The target was a response regulator transcription factor from Actinomyces israelii, possibly just one domain of the full protein. Its site was a mostly helical surface, with threonines and a tyrosine set beside several charged side chains.

Target sequence: MGAAARGETVPGVDWAAALDADGDFVKEHLTSTEARVLACYASGATSTAVAQEMGLSPCTVNTYVSRIRDKYRAVGRPVCSRVDLFRRAVEDGLLPCVCCS

Starting design, a 72-residue minibinder: SDEKREKAKDVVVVLVDDVIDGSPDLVKIAEKVLPKLDDDEFEKLVKAADNGDFNDDVTEIVKKYVEEVINS

Structure prediction before any mutation:
Amino acid sequence: MGAAARGETVPGVDWAAALDADGDFVKEHLTSTEARVLACYASGATSTAVAQEMGLSPCTVNTYVSRIRDKYRAVGRPVCSRVDLFRRAVEDGLLPCVCCS
Amino acid sequence: SDEKREKAKDVVVVLVDDVIDGSPDLVKIAEKVLPKLDDDEFEKLVKAADNGDFNDDVTEIVKKYVEEVINS
Repeated sequence: MGAAARGETVPGVDWAAALDADGDFVKEHLTSTEARVLACYASGATSTAVAQEMGLSPCTVNTYVSRIRDKYRAVGRPVCSRVDLFRRAVEDGLLPCVCCS
Repeated sequence: SDEKREKAKDVVVVLVDDVIDGSPDLVKIAEKVLPKLDDDEFEKLVKAADNGDFNDDVTEIVKKYVEEVINS
């Protein structure tokens, strides 16, 4: 359906409303430490590298990642892999969108 | 054992963060909370570390002891 011909946007697309709420998940569900762990870990850092950066043990970082996954699952946005975590971090505004420059 | 203690400590640190976001002393508070756990509570935290499942029971255990530590 051509928007120019009718002056309409594509009807029934709700994912845009979900994108508008992306910043709310981090502020409402993640602690400052969890948000930092997510940003670093989702960017490709190893648990060891994140641990060194944050002054934690690697086991503590892995526990944070498990907690973060649990919080995403609780709101119906489950993550199974680091790629999923990366996508969530981009959606939620912690990382820049890789498809944009 | 030392392994179980470290697992429980990791869970306590993460959950202390949930209770008092922005504390500079999460590890110190976790070290004060850890000895307050009874054997059943301790094993629940170890299981949470192994499973990656932080249910309401585990969260409430940590929350009550964190409140005791910060209010004392």

At the start, the binder's first helix ran across target Thr60, Thr63, Tyr64 and Arg67 and reached target Thr31, while a binder loop brought Phe54 alongside. All structures and outcomes here were computed, and none was confirmed by experiment. Each step altered the template, meaning the best design so far, and its substitutions were carried forward only if predicted binding improved.

Against the starting template, the D17A variant lost heavily on predicted affinity. Binder Asp17, in the first helix, had rested against target Thr31 and Tyr64 and hydrogen bonded to both, despite the nearby negative charge of target Glu34. The alanine variant could not be placed reliably on the target. Those bonds and that packing were probably worth more than any relief from repulsion.

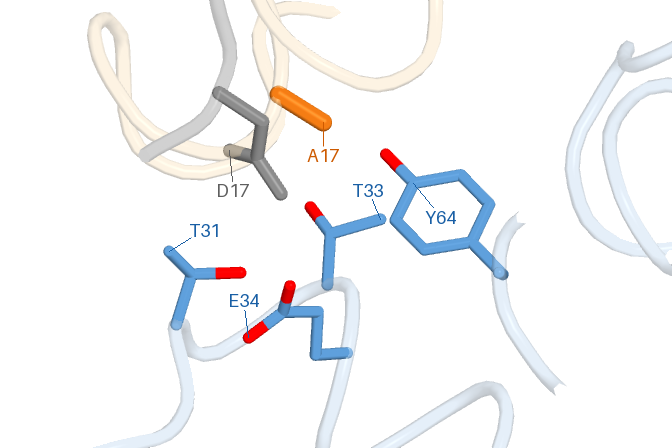
D17A is shown with target Thr31, Thr33, Glu34 and Tyr64, with the old side chain gray, the new one orange and the target residues blue. Dashes in these pictures mark polar contacts in a single prediction; only those that persist from model to model count as bonds in the text.

With D17L/D18H/D53N, the binder's computed affinity fell sharply, and no dependable bound arrangement emerged. Leucine could not supply the side-chain hydrogen bonds of binder Asp17, and histidine removed the charge with which Asp18 had formed salt bridges to target Arg67 and Lys71. Binder Asp53, in a loop, had sat near the similarly charged target Asp70. Any benefit from neutralizing it was hidden, and the cost could not be divided among the three.

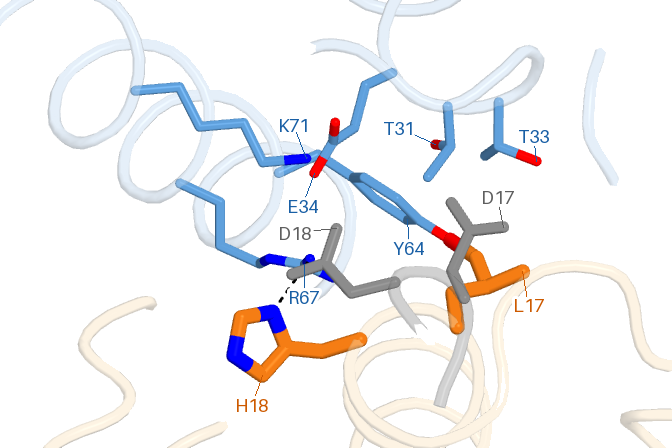
D17L/D18H is shown with target Thr31, Glu34, Tyr64, Arg67 and Lys71.

Put simply, F54S was predicted to make the binder stick less tightly. The ring of Phe54 had reached from its loop to lie against target Thr63, Ser66 and Arg67. With serine, the binder's position became uncertain, plausibly because so small and polar a side chain could not cover that surface.

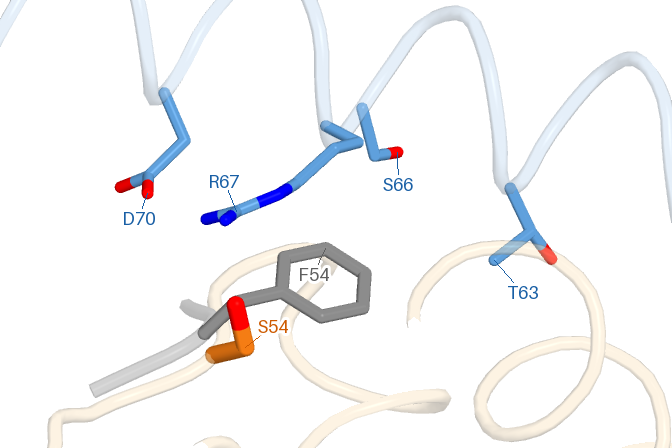
The F54S variant is laid onto the earlier design's pose, beside target Thr63, Ser66, Arg67 and Asp70.

Compared with the template, the F54Q variant lost on modelled affinity. Glutamine offered more length than serine at this loop position, yet it too gave no trustworthy placement. This suggested that the patch around target Arg67 favored a broad, flat, nonpolar face, which reach alone could not replace.

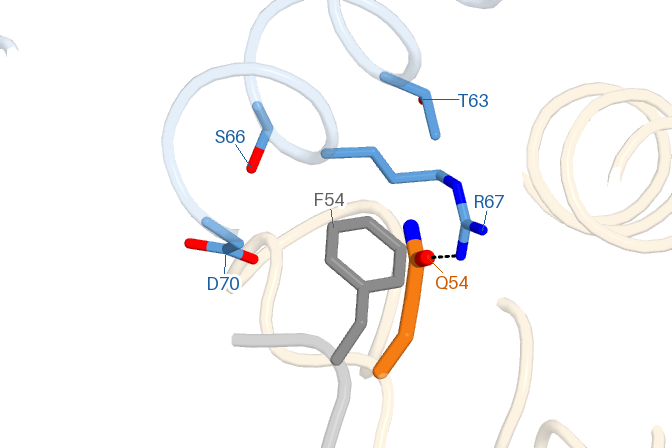
F54Q appears with target Thr63, Ser66, Arg67 and Asp70.

With L15F, predicted affinity stayed about where it was. Leu15, in the binder's first helix, had leaned on target Arg67, and phenylalanine did the same, while binder Val13 picked up a contact with target Thr60. Either hydrophobic side chain seemed adequate beside the arginine, and the starting design remained the template.

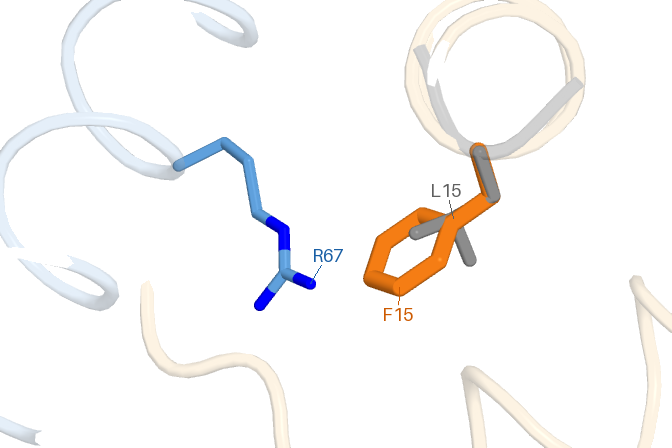
L15F is shown beside target Arg67.

T59D made the binder stick more tightly in the prediction, and the variant became the template. Binder Thr59, in the fourth helix, had only grazed target Arg67, whereas aspartate formed a salt bridge with it. A carboxylate suits an arginine neighbor, although this step could not separate the value of the bridge from that of removing threonine, which is a poor fit for helices.

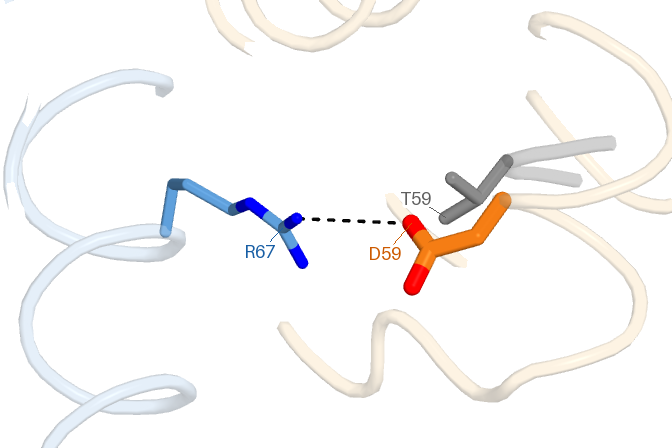
T59D is drawn with target Arg67.

Against this new template, the D59Y variant roughly tied on predicted affinity, so binder Asp59 stayed. Tyrosine gave up the salt bridge to target Arg67 and made no lasting contact of its own. The contacts did not explain the tie, which cast doubt on the bridge as the sole source of the preceding gain.

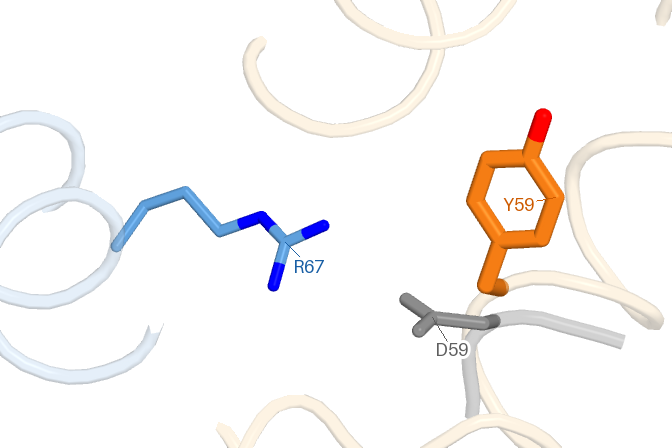
D59Y is drawn with target Arg67.

With V27L, the computed affinity rose, and the substitution joined T59D in the template. Neither valine nor leucine at this position in the binder's second helix touched the target consistently, so the contacts offered no explanation. Leucine generally favors helices more than valine does, and it may have helped the binder's own fold.

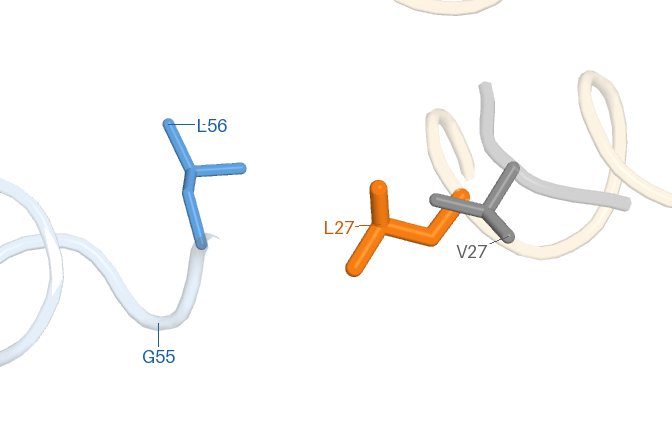
V27L is shown with target Gly55 and Leu56.

In short, D10H/V14L/L26E was predicted to make the binder stick far less tightly. In its first helix, Asp10 had contacted target Cys59, Thr60 and Thr63 and hydrogen bonded to Thr60, while Val14 had nestled against target Thr63, Tyr64 and Arg67. Leu26, in the second helix, had only brushed target Tyr64. The variant had no reliable placement. A lost hydrogen bond, crowding by leucine or the added charge could each have contributed.

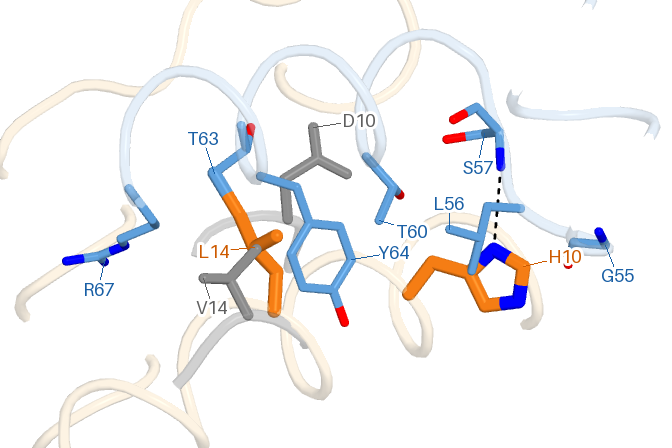
D10H/V14L appears with target Ser57, Thr60, Thr63, Tyr64 and Arg67.

Set against the template, the D21G variant lost on expected affinity. Binder Asp21, in the loop after the first helix, had touched target Thr31 and made hydrogen bonds with target Ser32, including its backbone. Glycine kept none of this. The aspartate likely secured that edge of the interface, and glycine may also have loosened the loop.

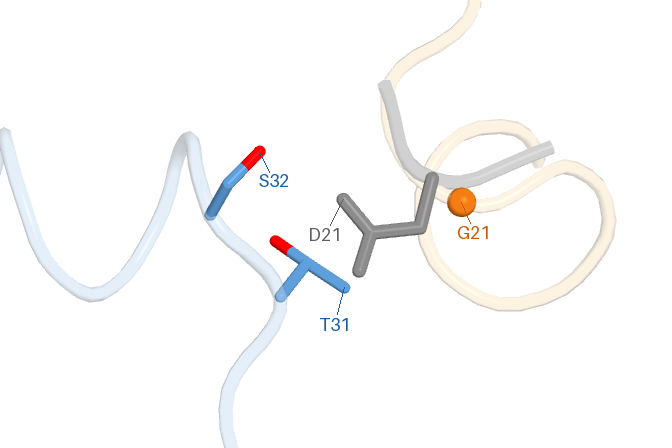
D21G is shown beside target Thr31 and Ser32.

With V14D/F54M/D59N, modelled affinity dropped steeply, and the binder could not be docked with confidence. Aspartate put a charge where binder Val14 had fitted against target Thr63, Tyr64 and Arg67. Methionine replaced the ring that, in this template, lay on target Ser66, Arg67 and Asp70, and asparagine removed the charge that paired binder Asp59 with target Arg67. Burying a carboxylate was a plausible cost, but this step did not isolate it.

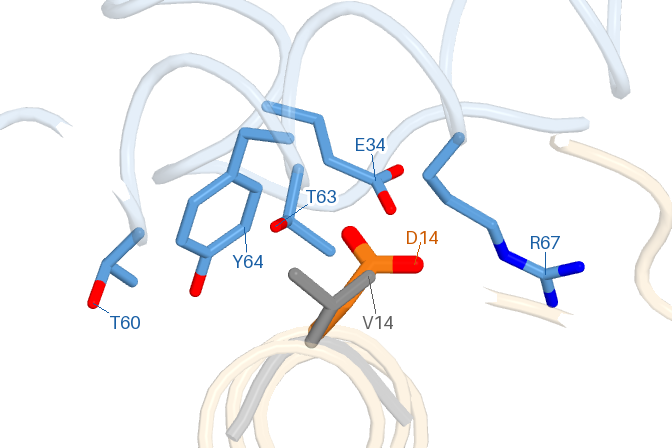
V14D is shown with the variant laid onto the earlier design's pose, near target Glu34, Thr60, Thr63, Tyr64 and Arg67.

D56P left the binder sticking about as before in the prediction, and it was not kept. Neither residue at this position in the fourth helix held a contact with the target. Proline often disrupts helices, but it may have been tolerated here because it sat near the start of one.

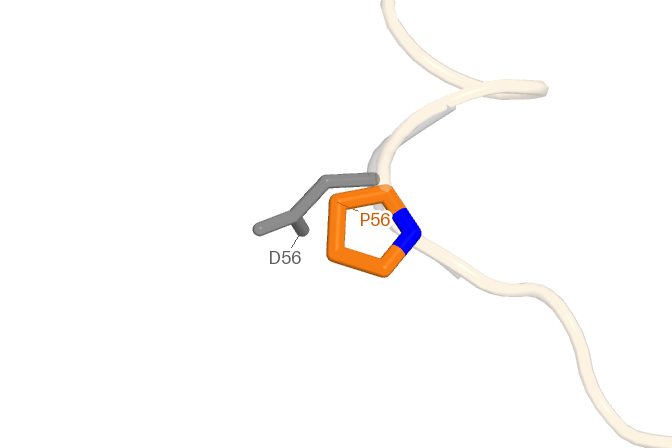
D56P is shown with no target residue near enough to draw.

Relative to the template, the L26P variant lost on computed affinity. The light touch of binder Leu26 on target Tyr64 disappeared. Binder Asp17 also lost its hydrogen bond to target Thr31 and no longer sat close to target Glu34. Proline may have distorted the second helix enough to shift the first helix on the site.

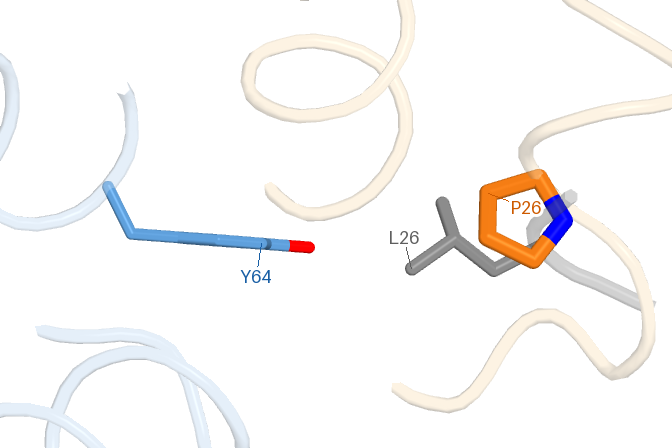
L26P is drawn with target Tyr64.

With V13M, the predicted affinity fell. Val13, in the binder's first helix, had hardly reached target Thr60 and Tyr64, and methionine did settle against Thr60. However, binder Asp10 lost its contact with target Cys59, and binder Asp17 lost its hydrogen bond to target Tyr64. The long side chain seemed to gain its contact at its neighbors' expense.

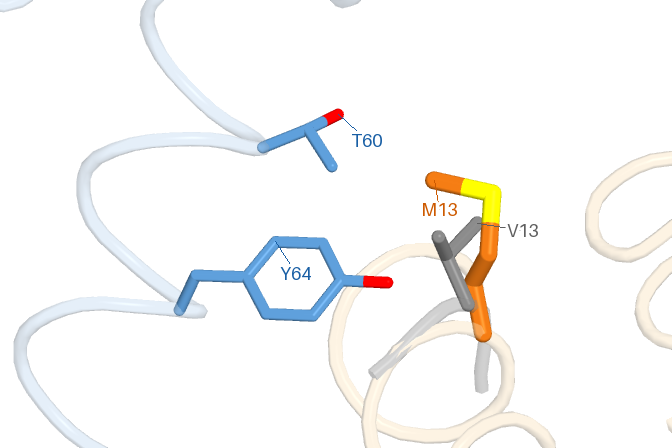
V13M appears beside target Thr60 and Tyr64.

Put simply, D2P/V13I/D53K was predicted to make the binder stick more tightly, and all three substitutions entered the template. Binder Ile13 lay against both target Thr60 and Tyr64, which valine had only skimmed. Binder Lys53 made little contact with target Asp70 or Arg73, ending a like-charge pairing with the former but giving up a salt bridge to the latter. Next to it, the backbone of Phe54 gained a hydrogen bond to target Asp70. Binder position 2, early in the first helix, had no regular contact before or after. Fuller packing and reduced repulsion were both reasonable explanations, but no single substitution could be credited.

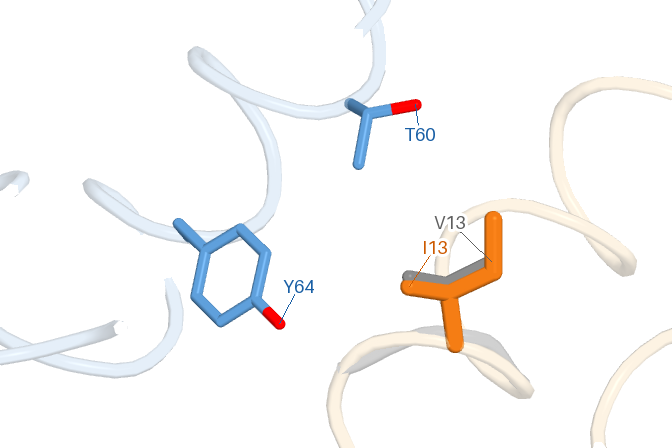
V13I appears beside target Thr60 and Tyr64.

Against the updated template, the V12A variant was about level on modelled affinity and was set aside. Although it belonged to the binder's first helix, position 12 did not engage the target as either valine or alanine, which probably explained why trimming it mattered so little.

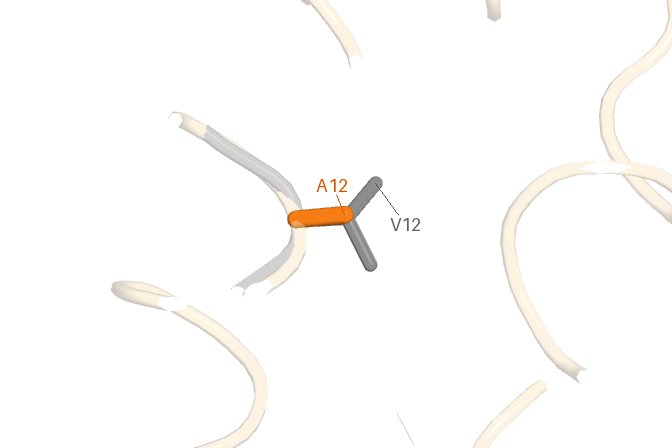
V12A is shown without target residues, as none lay close enough.

With F54Q, now made in the updated template, predicted affinity fell sharply. Binder Phe54 had covered target Ser66, Arg67 and Asp70, with its backbone hydrogen bonded to Asp70. Glutamine exchanged all of that for a hydrogen bond to target Arg67, apparently a poor return for the surface the ring had buried.

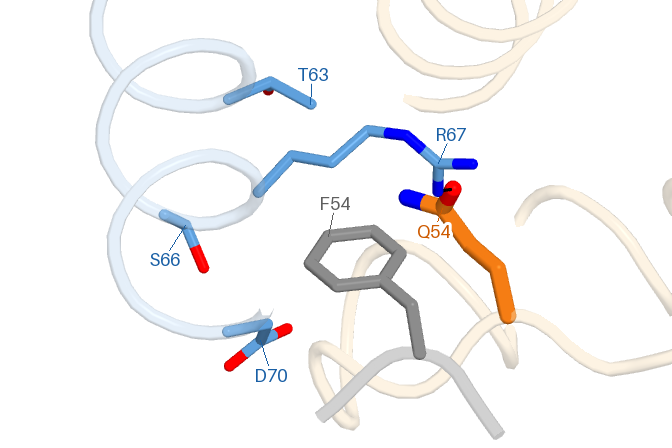
F54Q is drawn among target Thr63, Ser66, Arg67 and Asp70.

V19A was expected to leave the binder sticking much as before, and the template kept Val19. Neither side chain at this first-helix position made a persistent target contact. The salt bridge between binder Asp59 and target Arg67 vanished in the variant, a further hint that the bridge was dispensable.

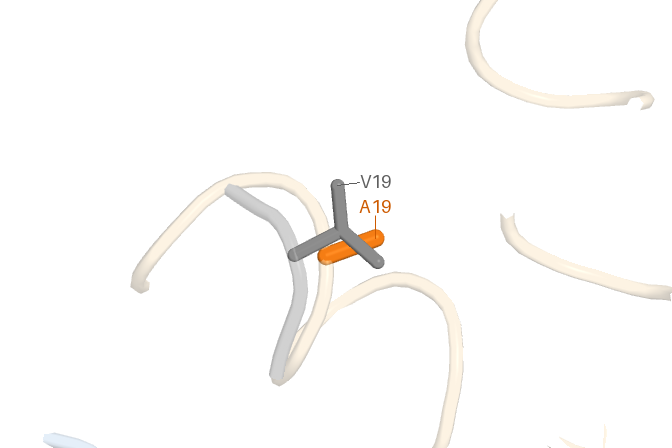
V19A is shown with no target residue in drawing range.

Against the template, the F54M variant lost on predicted affinity and was not adopted. Methionine still rested on target Arg67, but the binder loop lost its packing against target Ser66 and Asp70, along with the backbone hydrogen bond. Hydrophobicity alone therefore seemed insufficient, with a flexible chain covering less of the patch than a rigid ring.

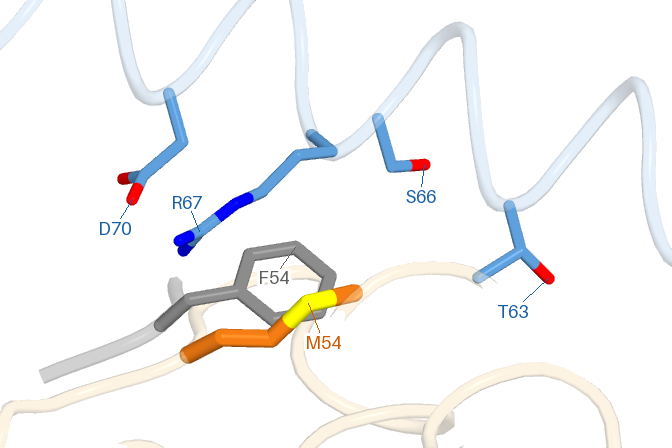
F54M is drawn among target Thr63, Ser66, Arg67 and Asp70.

The best design overall carried D2P/V13I/V27L/D53K/T59D. It was predicted to bind far better than the starting design, and its interface was modelled with confidence.

Final sequence: SPEKREKAKDVVIVLVDDVIDGSPDLLKIAEKVLPKLDDDEFEKLVKAADNGKFNDDVDEIVKKYVEEVINS

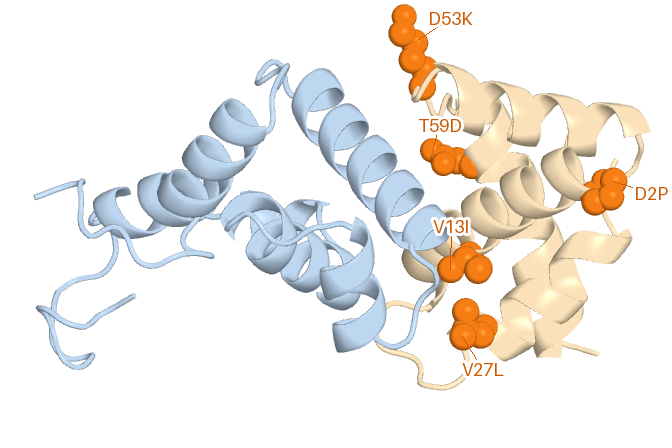
The whole final complex is shown with the target pale blue, the binder pale orange and the side chains that differ from the start as orange spheres.

Taken together, the predictions favored a first helix with compact hydrophobic side chains flanked by aspartates. Binder Ile13 and Val14 between them covered target Thr60, Thr63, Tyr64 and Arg67, although Ile13 arrived with other substitutions and Val14 was never changed alone. Leucine and phenylalanine served about equally at binder position 15. Among the polar contacts, the clearest evidence supported binder Asp17, bonded to target Thr31 and Tyr64, and binder Asp21, bonded to target Ser32. Binder Asp10 at target Thr60, and binder Asp18 at target Arg67 and Lys71, also looked worth keeping, on the weaker evidence of combined substitutions.

Elsewhere in the binder, the predictions favored the aromatic ring of Phe54 over serine, glutamine and methionine, and leucine over valine at position 27 despite its lack of a steady contact. Aspartate or tyrosine suited position 59, with no clear need for a salt bridge, and lysine at position 53 was supported only as part of a group. The changes to avoid, as modelled, were methionine at binder position 13, proline at position 26, removal of the hydrogen-bonding aspartates, and loss of the ring that lay across target Ser66, Arg67 and Asp70.